The target is the Bet v I/Major latex protein domain-containing protein from Venturia.

Target sequence: MTTKSTVKTALPKDLSPETLIAALHNHELYFKLSDPDVISTVLKSGDPSKIGEACVYTVTSKAHTADYQVTSQADGLDTKAAVKSPVGTLNITTKWRVADGTLKEDIEIEANFVMRKMAKGPTEKNAEETHRKFLVEVAKA

Starting minibinder sequence: SEKEMQARTKKLQLEKLDLIENNEDGDGDPPPTPEQLEEVKEFRKLVKESKDPRKFFRYFLYQFFPHQ

Modelled complex:
């Protein structure tokens, strides 16, 4: 069963979309900004410099270790991960796109009924915060 | 304090489970089925028995406490 969400963040008019896309292609930055508890990321397969090529990372944080599939796209980023918990596995797919002065993230959560509903709000809030962190990071450049 | 944050996290999780159980969480879904209500009961037990709810829902914990 799946739950779908869309999170949109307006870009400042003086922020370069190309710079934001380049930041999204920095996969280690993505992990750092989306999970402040990350300890390590290890590339297991794929060439992170290639657009359209799926890269698999083993990501270790304080509570879990999981494999993340991350693919740089010409105008964004695709991610896929499975998050294990005592009540089941949560499969999260995200698609980030930069267009029309907007950073849009489409999120799909596949899990049992309770996990999907418990995860939806926190996932949307984390996406909003991660978007803001990317904008701050790009402004430094 | 750590104990206060854990208690706050449990309270928020239990309140969300109550909304889900009563079909009041605002998602526009049909009422829960009997099987889905059993899932709510099992999840509520795990939340109540958790000694560290942040560890229980590590991926979601940041989103409840974004400034930790």
């Amino acid at each position: 069963m799946t739950t779908k969400s869309t999170v949109k963040t307006a870009l400042p008019k003086d922020l370069s979309p190309e710079t934001l896309i380049a930041a999204l292609h920095n996969h280690e930055l993505y992990f750092k900004l989306s999970d402040p508890d990350v300890i390590s990321t290890v590339l297991k397969s794929g060439d992170p410099s290639k657009i359209g090529e799926a890269c698999v990372y083993t990501v270790t944080s304080k509570a879990h270790t999981a494999d993340y599939q991350v693919t740089s796209q010409a105008d964004g980023l695709d991610t896929k991960a499975a998050v294990k918990s005592p009540v089941g596995t949560l499969n999260i797919t995200t698609k980030w796109r930069v267009a029309d002065g907007t950073l849009k993230e489409d999120i799909e959560i596949e899990a049992n009924f309770v996990m999907r509903k418990m995860a939806k709000g926190p996932t949307e809030k984390n996406a909003e915060e991660t978007h803001r962190k990317f904008l701050v990071e790009v402004a430094k450049a | 304090s750590e104990k206060e944050m854990q208690a706050r996290t449990k309270k928020l999780q239990l309140e969300k489970l109550d909304l889900i159980e009563n079909n009041e969480d605002g998602d526009g879904d049909p009422p829960p089925t009997p099987e889905q209500l059993e899932e709510v009961k099992e999840f509520r037990k795990l939340v109540k028995e958790s000694k560290d709810p942040r560890k229980f829902f590590r991926y979601f914990l940041y989103q409840f406490f974004p400034h930790q």

All structures and binding outcomes here are computed predictions, and none comes from an experiment.

## Trial 1: Q13L

Q13L is predicted to strengthen binding greatly. In the binder's first helix, Q13 rests against target M118, whereas leucine only grazes it, so direct contact does not explain the gain. The binder shifts, bringing its K55 to target A63, its F57 to target P86 and its Y59 into a hydrogen bond with target H64. The benefit may come from this new seating. The variant becomes the current lead.

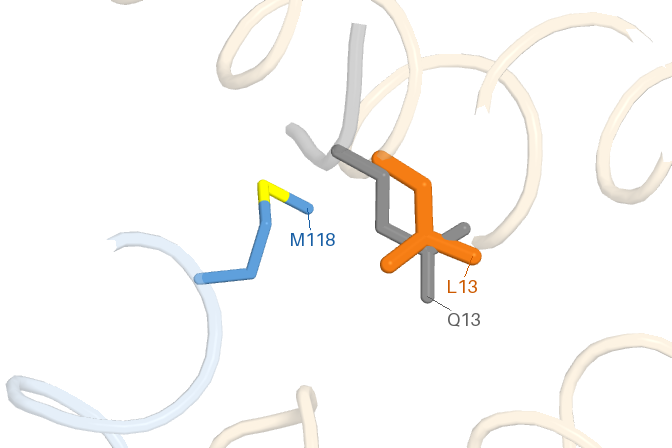
Q13L beside target M118, with the old side chain in gray, the new one in orange and the target in blue. The close-ups each come from a single predicted structure, whose polar contacts are dashed; a bond that most other predictions lack is treated as absent in the text.

## Trial 2: R58K

With R58K introduced, predicted affinity falls. R58, in the binder's C-terminal loop, forms salt bridges with target D35 and D37. Lysine keeps the charge but leaves these acids for target A63. Arginine's broad guanidinium group probably spans the neighboring carboxylates in a way that lysine's amine cannot. R58 stays.

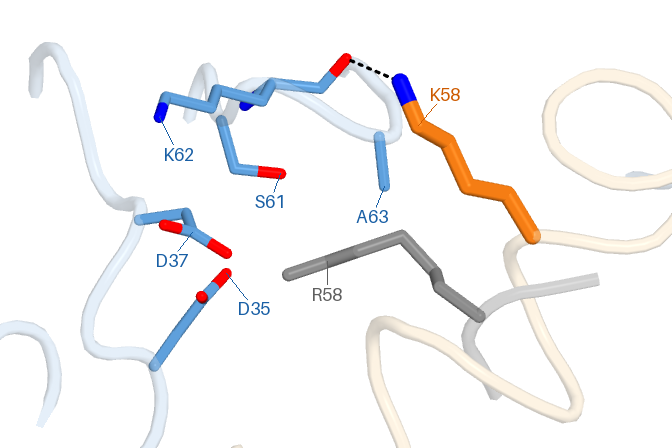
R58K with target D35, D37 and A63.

## Trial 3: K16F and D25S

The K16F and D25S variant is expected to be far less able to bind. In the binder's first helix, F16 keeps the contact with target M118 and adds target K117, but loop residue S25 gives up the salt bridge to that lysine. The binder shifts, and its I20 and V40 leave target M118 and V114, respectively. Lost charge pairing and added bulk could each contribute, and neither substitution is kept.

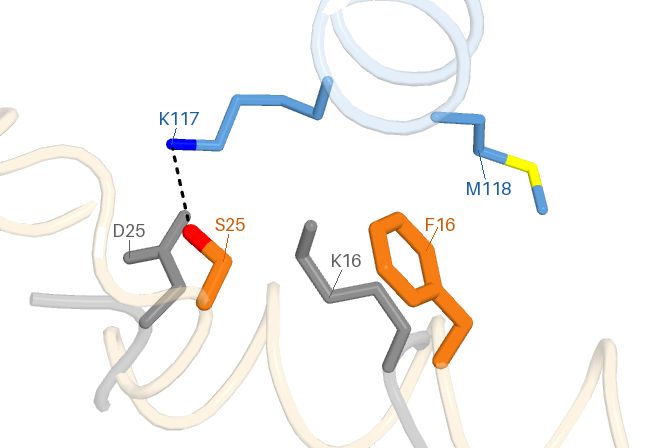
K16F and D25S with target K117 and M118.

## Trial 4: F43M

After F43M, modelled affinity is lower. From the binder's second helix, F43 lies against a hydrophobic patch of target V87, V114, M115 and M118. Methionine no longer reaches M115, and binder L17 and I20 lose M118. A broad, rigid ring seems to fill this patch better than a flexible chain, so F43 remains.

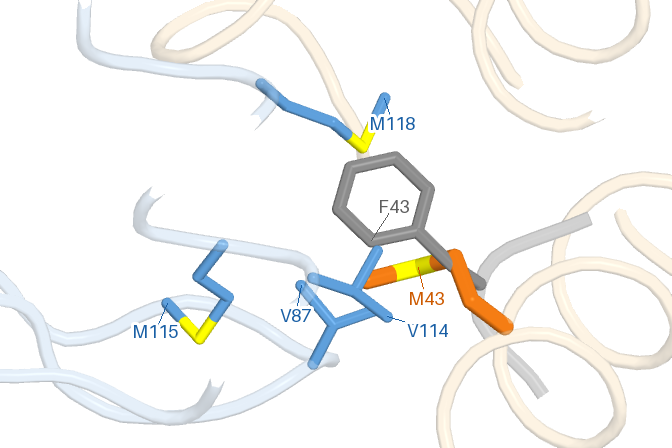
F43M among target V87, V114, M115 and M118.

## Trial 5: L17G and L46K

With L17G and L46K, affinity is predicted to decrease sharply. Binder L17, in the first helix, covers target M118, while binder L46, in the second, covers target V87. Both contacts fade and the pose changes. Glycine removes the side chain and tends to loosen helices, and lysine puts charge beside a nonpolar surface. Either could be responsible, and both leucines stay.

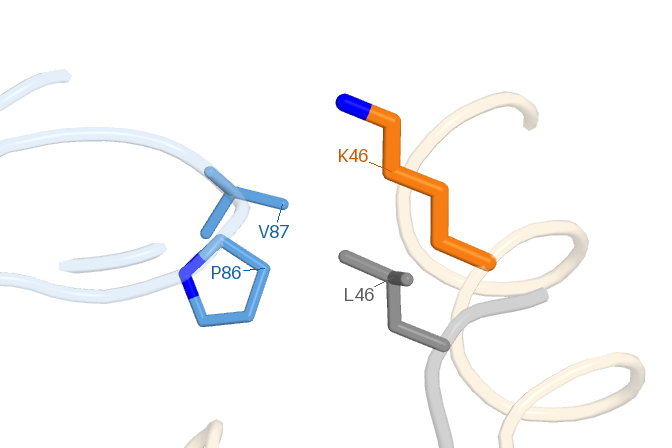
L46K beside target P86 and V87.

## Trial 6: F60Y and Y62R

If the binder takes F60Y and Y62R in its C-terminal loop, the complex is predicted to form less readily. Binder Y60 gains a hydrogen bond to target S85 but loses phenylalanine's contacts with target V87 and M115. Binder R62 trades tyrosine's packing against target P122 and K125 for a salt bridge with target D35. The new polar bonds apparently do not repay the lost packing, and the pair is dropped.

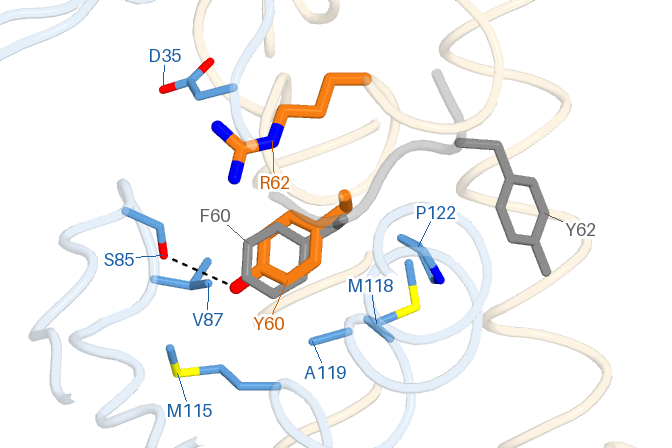
F60Y and Y62R with target D35, S85, V87, M115 and P122.

## Trial 7: K55E and R58S

K55E and R58S together are predicted to weaken binding. In the binder's third helix, position 55 leaves target A63 and only brushes target P86. Serine at binder position 58 has neither the reach nor the charge to pair with target D35 and D37. This fits the result for R58K, although the glutamate may share the blame. The current lead is unchanged.

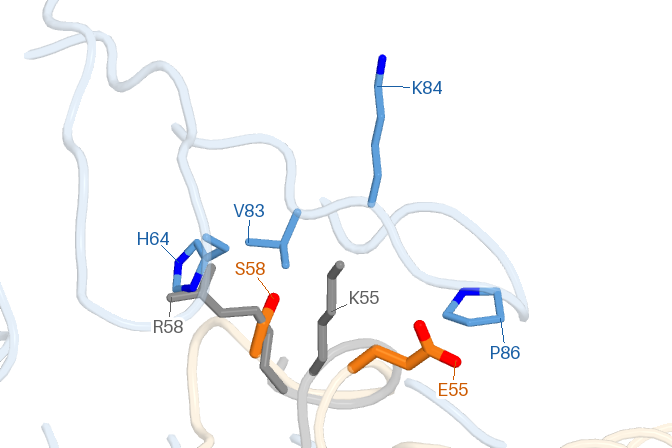
R58S and K55E near target H64, V83 and P86, with the old binder laid onto the new pose.

## Trial 8: Q68L

With Q68L introduced, computed affinity falls steeply. This is the binder's last residue, and neither side chain holds a lasting contact with the target, so local contacts offer no explanation. The binder nevertheless moves, separating its K55 from target A63, its F57 from target P86 and its R58 from target D35. Q68 is retained.

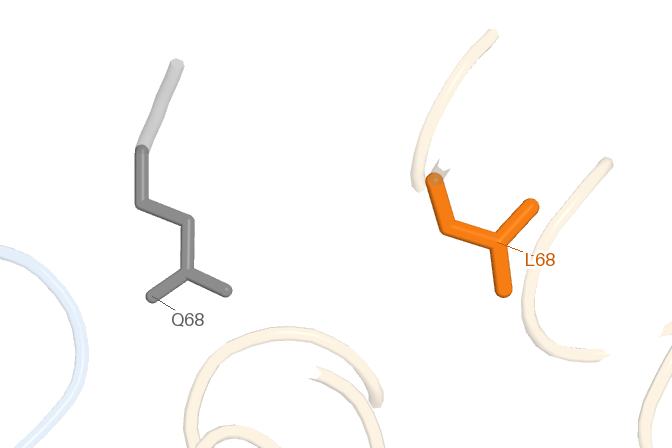
Q68L, with the old binder laid onto the new pose and no target residue near enough to draw.

## Trial 9: K55L

The K55L variant is predicted to be much less able to bind. On the binder's third helix, leucine settles against target P86 instead of target A63. Binder R58 loses its salt bridge to target D37, and binder Y59 its hydrogen bond to target H64. The cost may lie in disturbing these neighbors, since the lysine has no salt bridge of its own with the target. K55 stays.

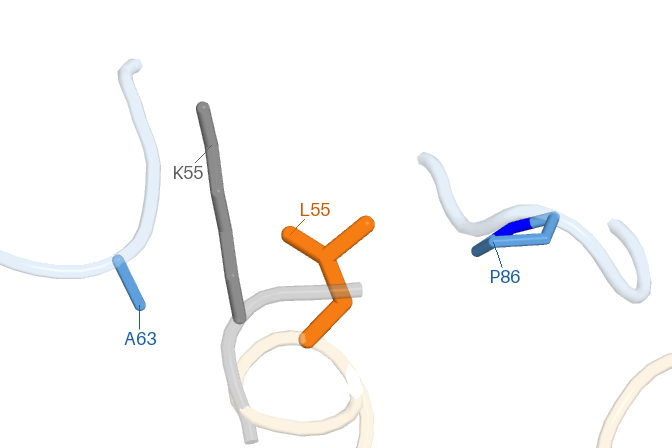
K55L with target A63 and P86, the old binder superimposed on the new pose.

## Trial 10: E39D and Y59I

After E39D and Y59I, predicted affinity is about the same. In the binder's second helix, E39 hydrogen bonds to the backbone of target F113 and V114, while the shorter aspartate merely rests against V114. In the binder's C-terminal loop, I59 loses tyrosine's hydrogen bond to target H64, keeps target V83 and adds target L90. Either these bonds matter little or the new nonpolar contact offsets them. The pair is not adopted.

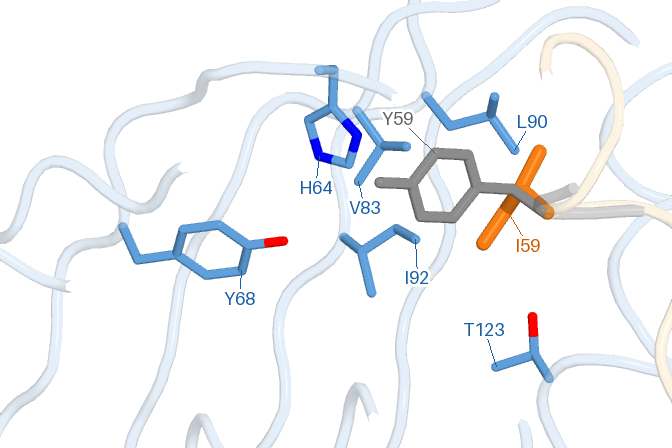
Y59I with target H64, V83 and L90.

## Trial 11: L61I and Y62F

Given L61I and Y62F, affinity is expected to decrease. In the binder's C-terminal loop, L61 only skims target P122, and isoleucine makes no lasting contact. Binder F62, lacking the hydroxyl, moves from target P122 and K125 to target P36. Weaker engagement of the helix carrying P122 is a plausible cause, and neither substitution is carried forward.

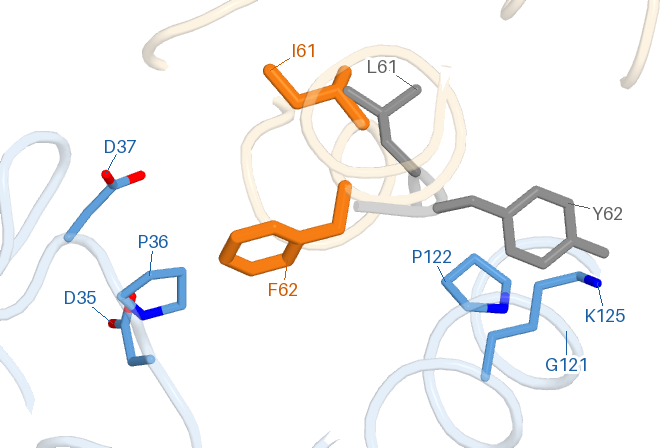
Y62F and L61I with target P36, P122 and K125.

## Trial 12: F56D and Y62I

If the binder takes F56D and Y62I, the complex is predicted to form more readily. Both positions keep their partners: binder D56, in the third helix, meets target P86, and binder I62 meets target P122 and K125. Elsewhere, binder L13, R58 and Y59 gain contact with target M118, H64 and L90, respectively, while binder F57 leaves P86. The benefit may be spread across the interface, and neither substitution can be credited alone. This variant becomes the current lead.

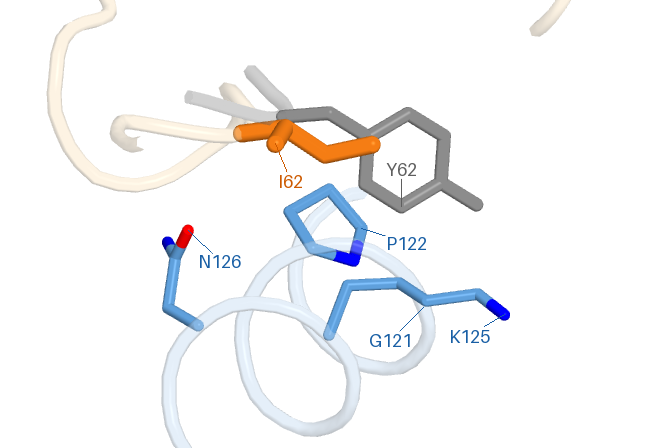
Y62I beside target P122, K125 and N126.

## Trial 13: L13N and D25E

L13N and D25E are predicted to weaken binding relative to the current lead. Binder N13 still meets target M118, and binder E25 still pairs with target K117. However, binder K16 loses its hydrogen bond to the K117 backbone, and binder D29 its packing against that residue. Polar asparagine may suit methionine less well, or the longer acid may unsettle the loop. Both are set aside.

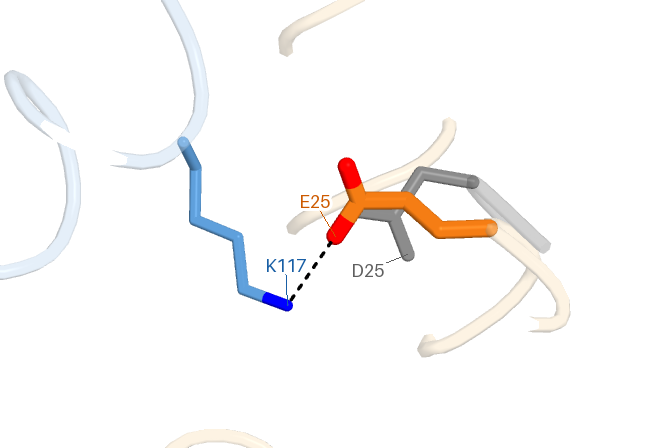
D25E beside target K117.

## Trial 14: D27Y and D56M

With D27Y and D56M introduced, modelled affinity falls. In the binder's acidic loop, Y27 exchanges a salt bridge with target K117 for contact with target K120, and binder K16 and D29 also lose contacts with K117. Binder M56 sits against target P86 as aspartate does. A looser hold on K117 or the loss of charge at position 56 could account for the result. Both aspartates remain.

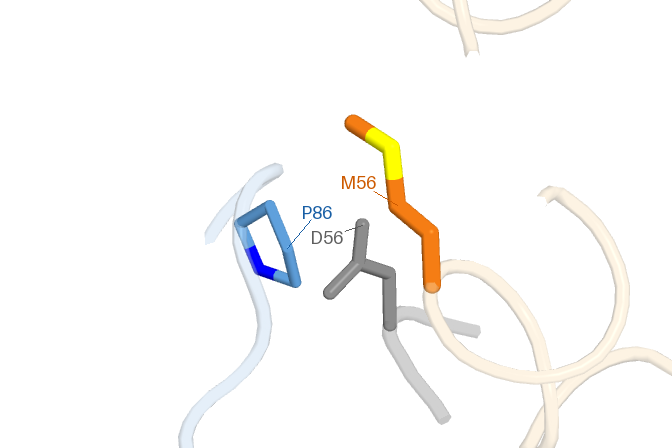
D56M beside target P86.

## Trial 15: D27M and K55I

The D27M and K55I variant is expected to bind about as well as the current lead. Binder M27 also abandons target K117 for target K120, suggesting that this salt bridge is dispensable unless the other substitution compensates. Binder I55 keeps the contact with target A63, unlike the earlier leucine, so placement may matter more there than charge. The pair is not carried forward.

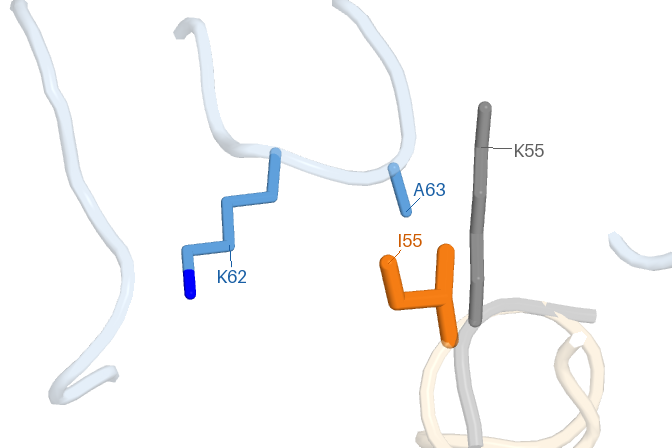
K55I beside target K62 and A63.

## Trial 16: L17A

After L17A, predicted affinity is much lower. Alanine in the binder's first helix scarcely reaches target M118, and binder L13 loses that methionine too. Because alanine favors helices, this result points to the missing hydrophobic bulk more clearly than the earlier glycine, which comes paired with another substitution. L17 is retained.

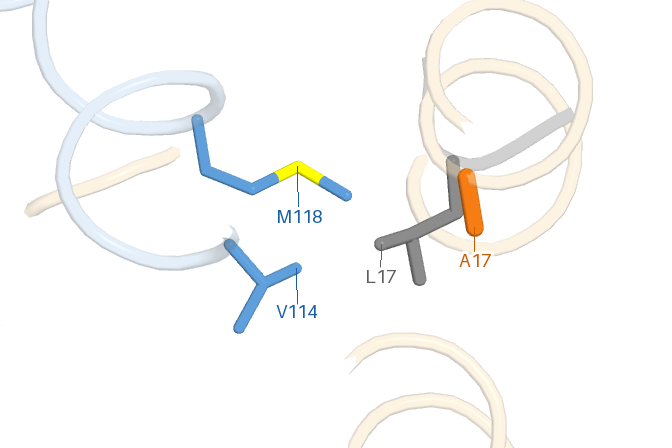
L17A with target V114 and M118.

## Trial 17: F43Y and F60W

With F43Y and F60W, affinity is predicted to decrease greatly. These binder phenylalanines converge on the same hydrophobic patch from the second helix and the C-terminal loop. Tyrosine loses target M115, tryptophan loses target L90 and A119, and the binder shifts. The patch may have little room for a hydroxyl or a larger ring, though the effects cannot be separated. Both phenylalanines stay.

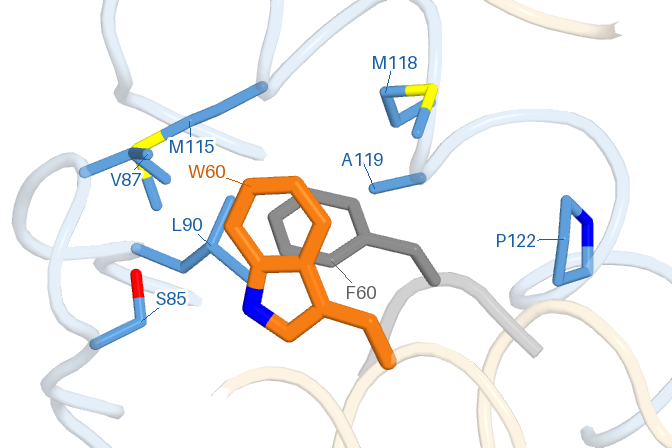
F60W among target V87, L90, M115, M118 and A119.

## Trial 18: Q36E and D56F

If the binder takes Q36E and D56F, the complex is predicted to form far less readily. Position 36, in the binder's second helix, still meets target F113, and the restored binder F56 still meets target P86. Farther away, binder L13 loses target M118, and binder K16 and D29 lose contacts with target K117. The result is compatible with a preference for aspartate at 56, but Q36E may contribute, and the local contacts do not explain so large a drop. Neither is kept.

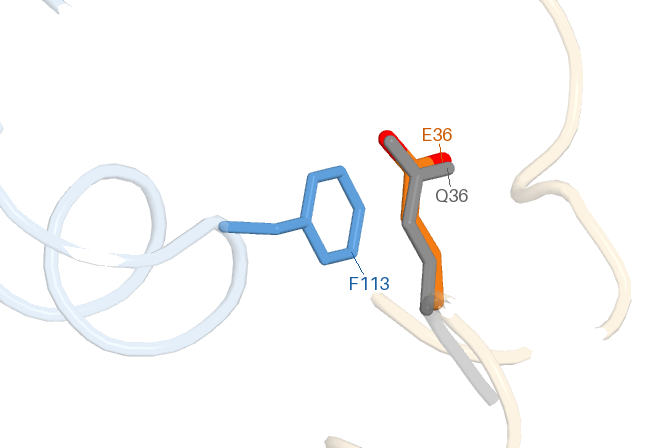
Q36E beside target F113.

## The resulting design

The best design is the one from trial 12, carrying Q13L, F56D and Y62I. It is predicted to bind far better than the starting design, and its interface is modelled with confidence.

Final sequence: SEKEMQARTKKLLLEKLDLIENNEDGDGDPPPTPEQLEEVKEFRKLVKESKDPRKDFRYFLIQFFPHQ

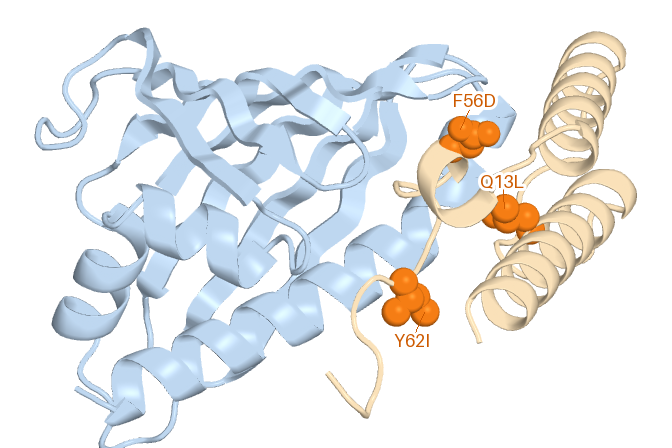
The final complex, with the target in pale blue, the binder in pale orange and the side chains changed by Q13L, F56D and Y62I as orange spheres.

## What this target wants

The predictions favor close nonpolar coverage of target M118 and its neighbors V87, V114 and M115. On the binder, that means leucine at 13 and 17 and phenylalanine at 43, each supported by a single substitution. Binder F60 and L46 also appear worth keeping, on evidence from paired substitutions only.

Around this patch, the models favor arginine at binder position 58 to meet target D35 and D37, and a residue at binder position 55 that stays against target A63. An acidic binder loop of D25, D27 and D29 surrounds target K117, although D27 can be replaced in at least one combination. Binder D56 and I62 are favored as a pair, facing target P86 and the helix bearing target P122 and K125.

The predictions argue against shrinking the central hydrophobic side chains, adding hydroxyls or bulk to the central phenylalanines, or treating lysine as equivalent to arginine at 58. They also discourage assuming that a residue outside the interface is free to change, since binder Q68L alone carries a large predicted cost.